# Fitting a nanobody to a strand and a helix

An exposed strand edge needs backbone hydrogen bonds, while the helix beside it mixes hydrophobic side chains with polar ones. This site on a ParE-like toxin domain-containing protein asks a nanobody to satisfy both.

Target sequence: MNVKFNNAPLWITEKALALLSQFSNSRVIPRRVKNKPLLTLRVNKRWHLLSHNGGKDWQLLTHNDYRNIITQQPEAK

Starting nanobody: QLQLVESGGGLVQAGGSMRLSCAASRNLDHYNVGWHRQAPGKQRELVAKIFDDVILYADSVKGRFTISRDNTKNTVYLQMNSLKVEDTAVYYCAAYDITSGKRYWGQGTQVTVSS

Folding the sequences together gives this model.
């Protein structure tokens, strides 16, 4: 699985990788974005992980970038 | 307690390839391991990280660099292809212990890409 970190601070990238390892080991279940084919994991209040392909690849986003993406993805494909 | 030793740096022509190695004194199973680089006059930047099956690349190296590890040798590699002059930097191996939060650094290895 690959992660795009989008210039996140190092301590955020380290927490994100640990969280994704927990997902890979089935220790955490990602939330599905309502009415979208998107999975998300919350790193903290300001940083989120988003997957467009069922958890195979992820991107690490600020809250603002996350919101912009989820409001622009109208279709479930 | 964890010791990291980088090797494989040197001089290479632009467009060439080079492989860096980071040998660890212990098993790396519970560590985020990665490569950072620092060019003269610039801040140290993350290049790539690996933890279990999770891999992260900086945008500037994606598609050109590949991080991998050999669990039998406690070693993490950075394969660098299609090298550019802007890849010139000291490359540092770093390991982050997810349980203690402690980070360990290698001594660094110089990579110089000539045009």
């Amino acid at each position: 699985m690959n992660v795009k970190f989008n210039n996140a601070p190092l301590w955020i990238t380290e927490k994100a990788l640990a969280l994704l390892s927990q997902f890979s080991n089935s220790r955490v279940i990602p939330r599905r974005v309502k009415n979208k084919p998107l999975l998300t994991l919350r790193v903290n209040k300001r940083w989120h992980l988003l997957s467009h392909n069922g958890g195979k690849d992820w991107q690490l986003l600020t809250h603002n970038d996350y919101r912009n993406i989820i409001t622009q993805q109208p279709e479930a494909k | 307690q964890l010791q990291l030793v980088e090797s494989g740096g040197g001089l290479v022509q632009a467009g060439g390839s080079m492989r860096l190695s980071c040998a660890a004194s212990r098993n790396l199973d519970h560590y985020n391991v990665g490569w950072h680089r620092q060019a003269p006059g610039k801040q140290r930047e993350l290049v790539a990280k690996i933890f279990d099956d999770v891999i992260l690349y900086a945008d500037s190296v994606k598609g050109r660099f590949t991080i991998s590890r050999d669990n039998t040798k406690n070693t993490v590699y950075l394969q660098m292809n299609s090298l550019k002059v802007e890849d010139t930097a000291v490359y540092y191996c770093a390991a982050y212990d997810i349980t203690s939060g402690k980070r360990y650094w290698g001594q660094g290895t110089q990579v110089t890409v000539s045009s």

All structures and outcomes here are computed predictions, with no laboratory measurement. Each round edits the parent sequence, the best binder so far. Numbering is sequential along each chain rather than by an antibody scheme.

## Round 1

With D to N at position 53, L to F at 56 and Y to N at 96, predicted binding trails that of the parent sequence. Originally, binder D53 hydrogen-bonds to target M1 and S24, L56 rests against target V3, F5, T13 and L17, and Y96 meets target E14. The variant cannot be placed reliably, and no single edit can be blamed.

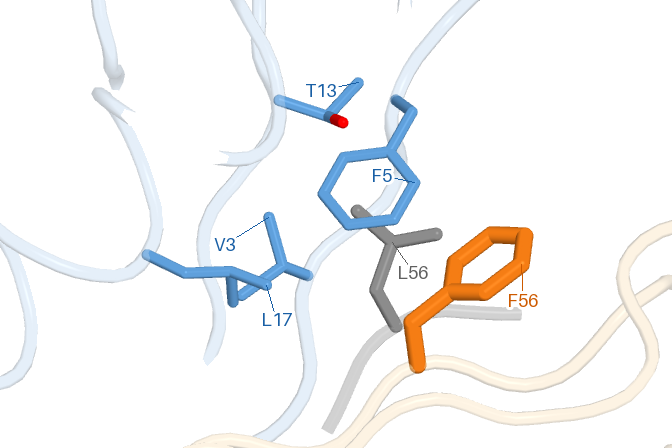
L to F at position 56 (old side chain gray, new orange), with target V3, F5, T13 and L17 in blue. Here and below, any dashes link polar atoms that lie close in one sampled model; the description keeps to bonds found in a majority of the models.

## Round 2

Here N to Q at position 32 is examined. Predicted binding is greatly enhanced, and the edit is kept. In CDR1, N32 touches only target L17; Q32 also contacts target E14 and hydrogen-bonds to its backbone. The extra methylene probably brings the amide within reach, outweighing the loss of binder K49's salt bridge to E14.

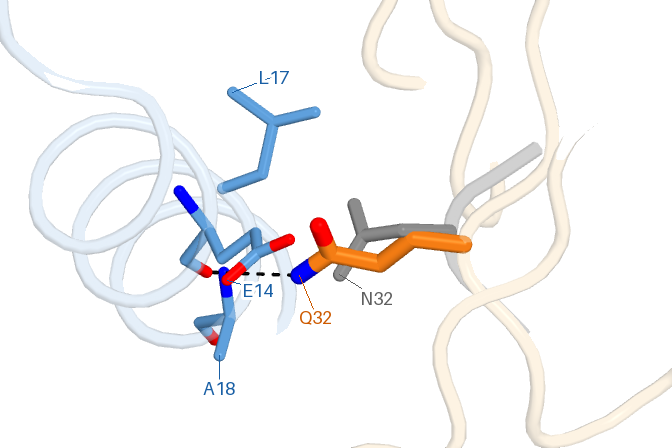
N to Q at position 32, with target E14, L17 and A18.

## Round 3

On this prediction, D to N at position 52, V to I at 54, L to E at 56 and Y to M at 57 would make binding much weaker. No dependable complex emerges. Binder L56 lies against target V3 and F5, where burying a carboxylate is plausibly costly.

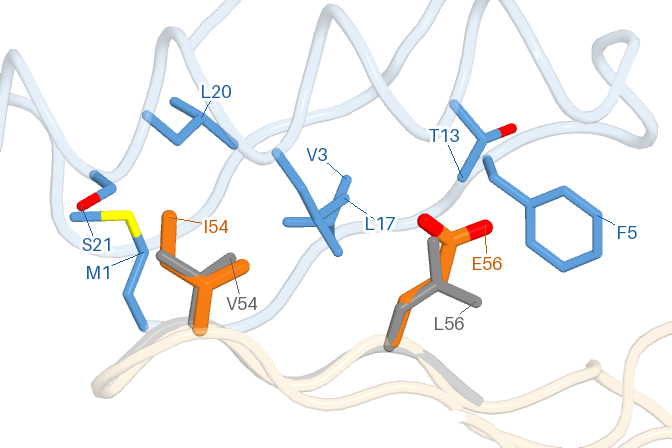
V to I at position 54 and L to E at 56, overlaid on the parent's pose near target V3, F5 and L17.

## Round 4

With L to W at position 56, modelled binding falls far below the parent's. Both side chains touch target V3 and F5, so the contacts leave the loss unexplained. The indole may fit poorly between strand and helix.

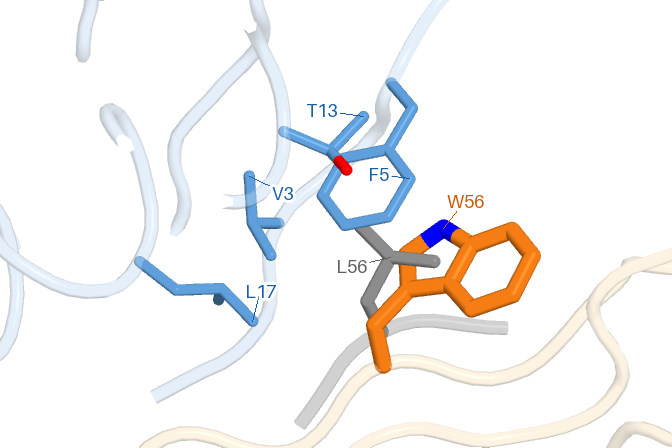
L to W at position 56, with target V3, F5, T13 and L17.

## Round 5

Next come Q to F at position 32, D to V at 52 and L to F at 56. Predicted binding is sharply diminished, with no reliable placement. Binder F32 and V52 cannot supply the side-chain hydrogen bonds their predecessors make to target E14 and S21, which may contribute.

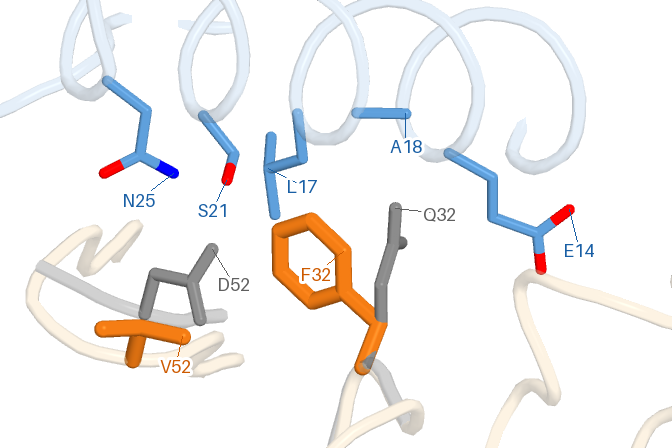
Q to F at position 32 and D to V at 52, overlaid on the parent's pose near target E14, L17 and S21.

## Round 6

As modelled, F to Y at position 51 would leave binding about the same, and the parent stands. Either ring covers target L17, A18 and S21 on the helix, so the hydroxyl appears to add little.

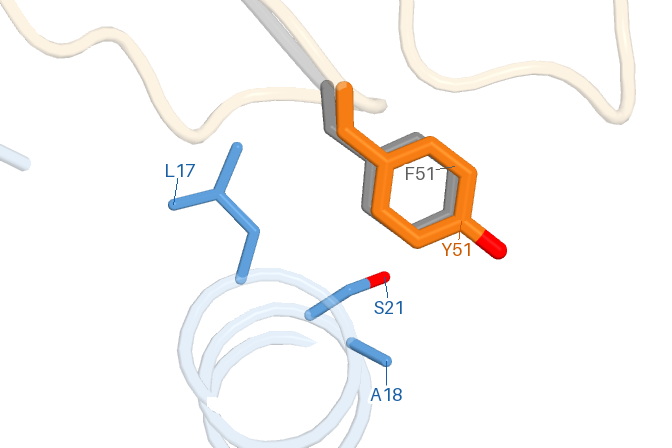
F to Y at position 51, with target L17, A18 and S21.

## Round 7

With D to I at position 52, L to F at 56, Y to F at 57 and R to S at 103, predicted binding lags far behind the parent's. The new geometry is uncertain, but isoleucine cannot reproduce binder D52's hydrogen bond to target S21, nor serine binder R103's salt bridge to target E14.

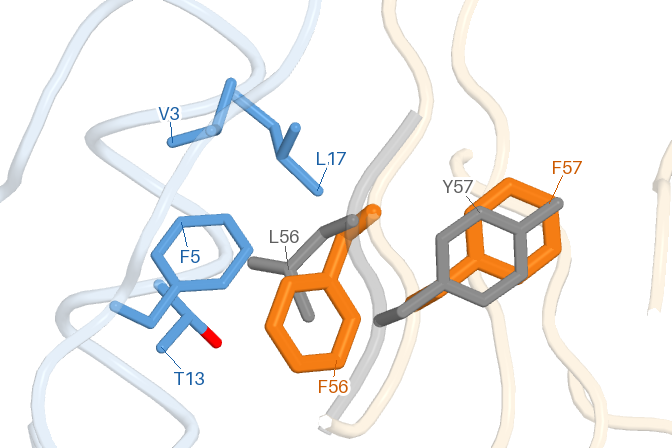
L to F at position 56 and Y to F at 57, with target V3 and F5.

## Round 8

This round examines F to Y at position 51, I to K at 55 and G to K at 101. Computed binding is greatly enhanced, and all three carry forward. Binder Y51 keeps the helix contacts, K55 keeps the backbone bonds to target M1 and V3, and K101 makes no lasting contact. Elsewhere, binder L46 and K49 now reach target T13, K49 with a hydrogen bond. The interface may settle differently, but the contacts do not reveal which edit is responsible.

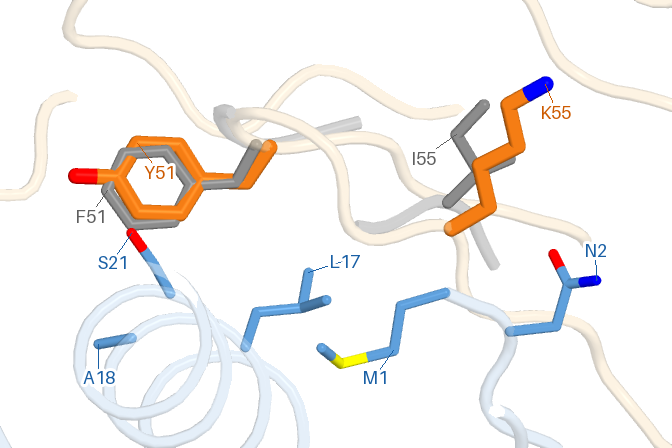
F to Y at position 51 and I to K at 55, with target M1, N2, L17 and S21.

## Round 9

On this prediction, D to E at position 52, K to E at 55, Y to G at 57 and Y to H at 96 would make binding much weaker. Backbone bonds disappear between binder position 57 and target F5, and between binder D53 and target M1. Glycine, a poor strand former, may loosen the pairing.

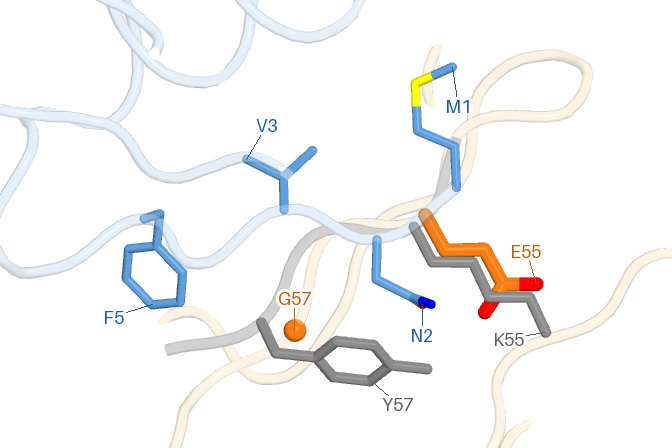
K to E at position 55 and Y to G at 57, with target M1, V3 and F5.

## Round 10

With D to E at position 52 alone, predicted binding resembles the parent's, and the edit is set aside. Either carboxylate hydrogen-bonds to target S21, suggesting that this bond tolerates the extra length.

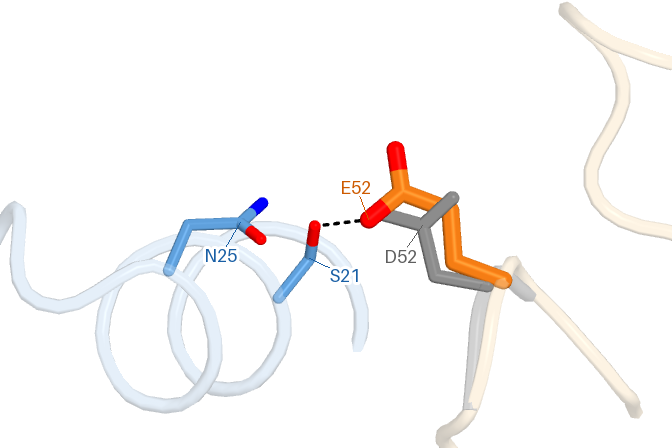
D to E at position 52, with target S21 and N25.

## Round 11

Now D to E at position 52 joins V to I at 54, K to T at 55 and Y to F at 96. Expected binding is essentially unaffected, so the parent remains. Binder I54 reaches target S21 and T55 hydrogen-bonds to target N2, but binder D53 loses its bond to target S24. Gains and losses may cancel.

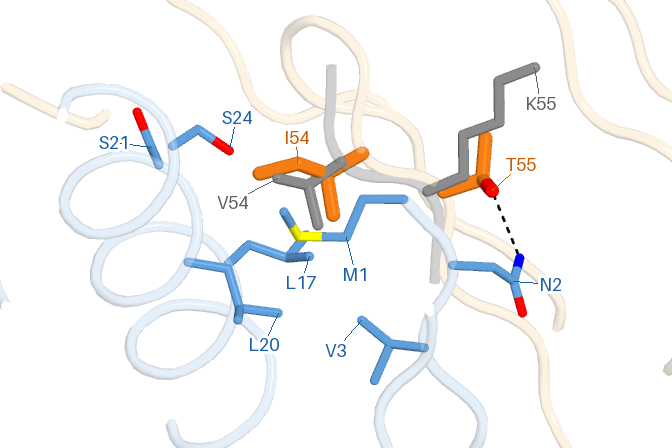
V to I at position 54 and K to T at 55, with target N2, L20 and S21.

## Round 12

As computed, V to Y at position 54, K to T at 55, L to P at 56 and Y to N at 57 would make binding far weaker. No trustworthy arrangement is found. This CDR2 segment normally pairs with target M1, V3 and F5, and proline's constrained backbone probably distorts it.

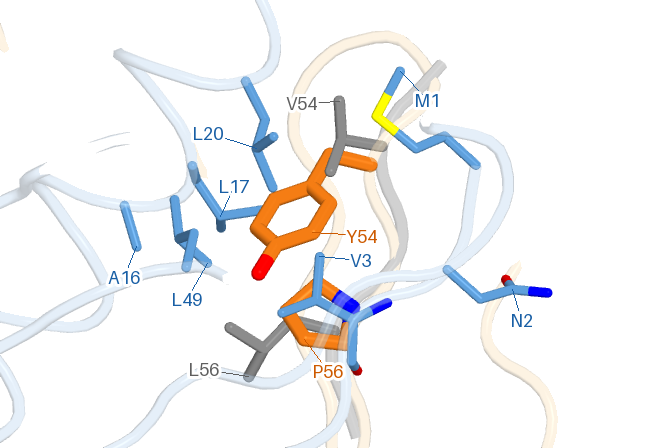
V to Y at position 54 and L to P at 56, overlaid on the parent's pose near target M1, V3 and L17.

## Round 13

With L to N at position 56, Y to R at 96 and R to Y at 103, predicted binding falls far short of the parent's. The complex is poorly defined. Likely costs are a polar amide facing target V3 and F5 and the loss of binder R103's salt bridge to target E14.

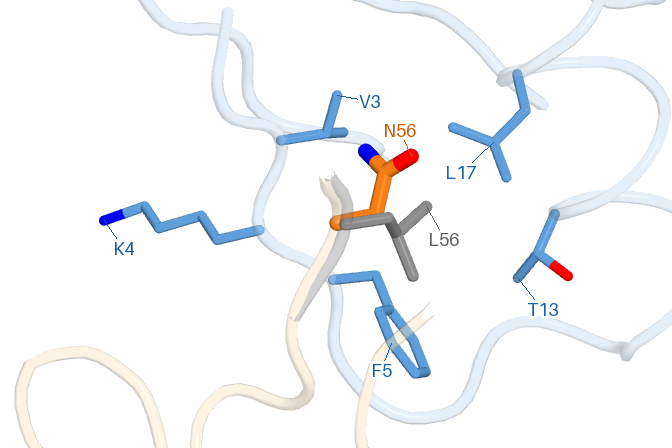
L to N at position 56, overlaid on the parent's pose near target V3, F5 and L17.

## Round 14

Consider K to W at position 49, L to M at 56 and A to R at 58. Modelled binding is greatly diminished. Binder W49 still touches target L17 but loses the hydrogen bond to T13. Although binder M56 and R58 retain contact with target F5, backbone bonds to target M1 and F5 disappear, perhaps because added bulk pushes the strands apart.

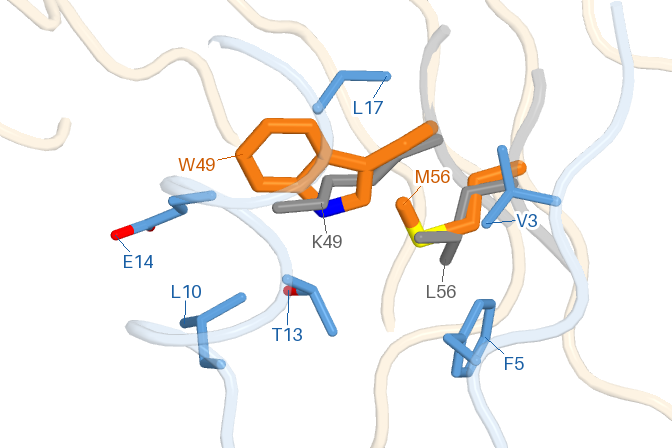
K to W at position 49 and L to M at 56, with target F5, T13 and L17.

## Round 15

On this prediction, Y to L at position 51, V to I at 54, Y to F at 96 and K to G at 101 would make little difference, and none is kept. Binder positions 51 and 52 lose touch with target S21, while I54 gains it, possibly compensating.

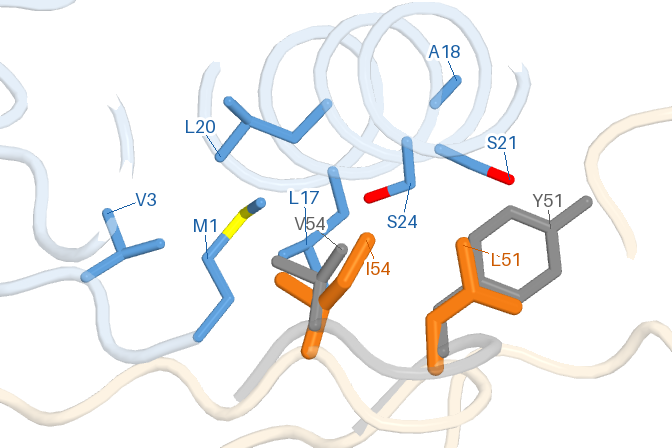
Y to L at position 51 and V to I at 54, with target L17, A18 and S21.

## Round 16

With K to A at position 49, D to E at 52, V to I at 54 and S to T at 100, predicted binding surpasses the parent's, and all four are retained. Binder A49 gives up target T13 and only grazes L17, while binder L46 gains target L10. Binder E52 and I54 both engage target S21, and T100 has no persistent contact. Trimming the lysine may ease packing, but no variant isolates it.

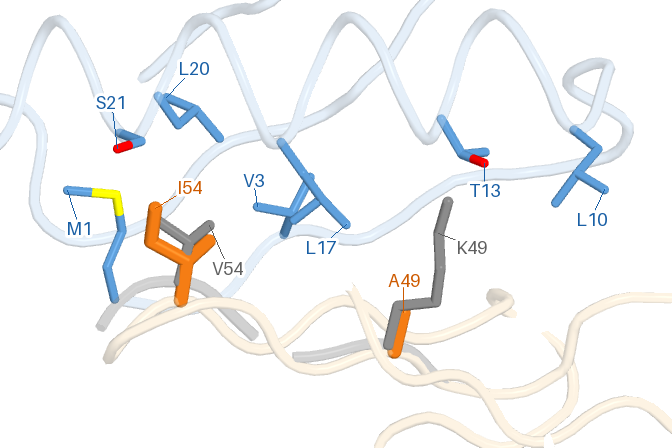
K to A at position 49 and V to I at 54, with target L10, T13, L17 and S21.

## Round 17

Here Y to F at position 96 is examined. Predicted binding is essentially unaffected, and tyrosine stays. Both rings lie against target E14, so the hydroxyl seems dispensable.

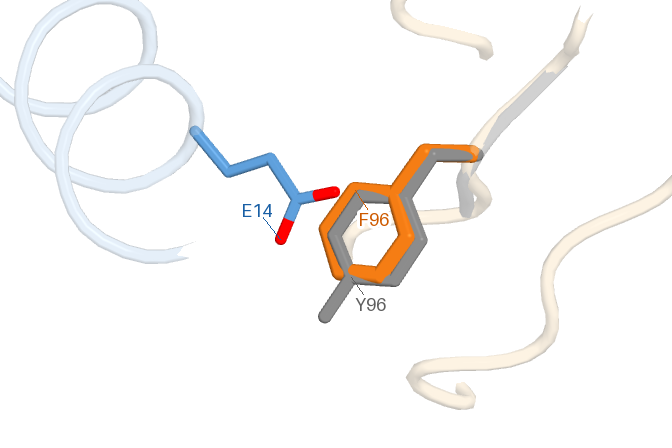
Y to F at position 96, with target E14.

## What the target wants

The best design comes from round 16 and is predicted, with a confidently modelled interface, to bind far better than the start.

Final sequence: QLQLVESGGGLVQAGGSMRLSCAASRNLDHYQVGWHRQAPGKQRELVAAIYEDIKLYADSVKGRFTISRDNTKNTVYLQMNSLKVEDTAVYYCAAYDITTKKRYWGQGTQVTVSS

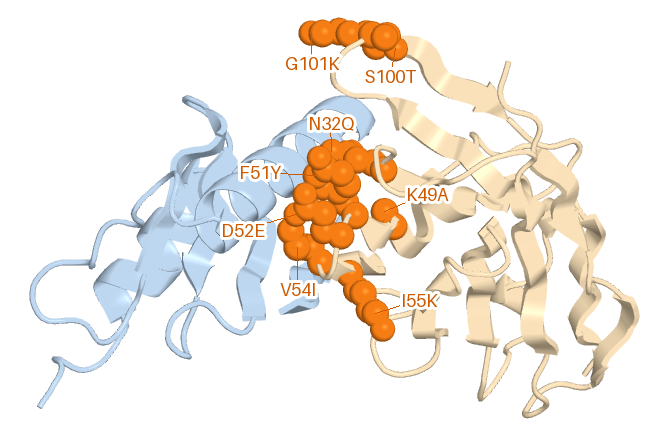
The final complex, with the target pale blue, the binder pale orange and side chains changed from the start as orange spheres.

The predictions favor a binder strand whose positions 53, 55, 57 and 59 pair through their backbones with target M1, V3 and F5. Aliphatic side chains bridge to the helix: valine or isoleucine at 54, and leucine at 56. Every variant replacing that leucine fares worse, although only tryptophan is tested alone.

Along the helix, they favor binder Q32 bonding to the backbone of target E14, with an aromatic ring at 96 and R103 beside that glutamate. Either acid at binder position 52 suits target S21, and a ring or leucine at 51 covers target L17. Position 49 need not be charged. The changes to avoid, inferred mostly from combined edits, are bulk or polarity at 56, proline or glycine in the pairing strand, and large side chains at both 49 and 58.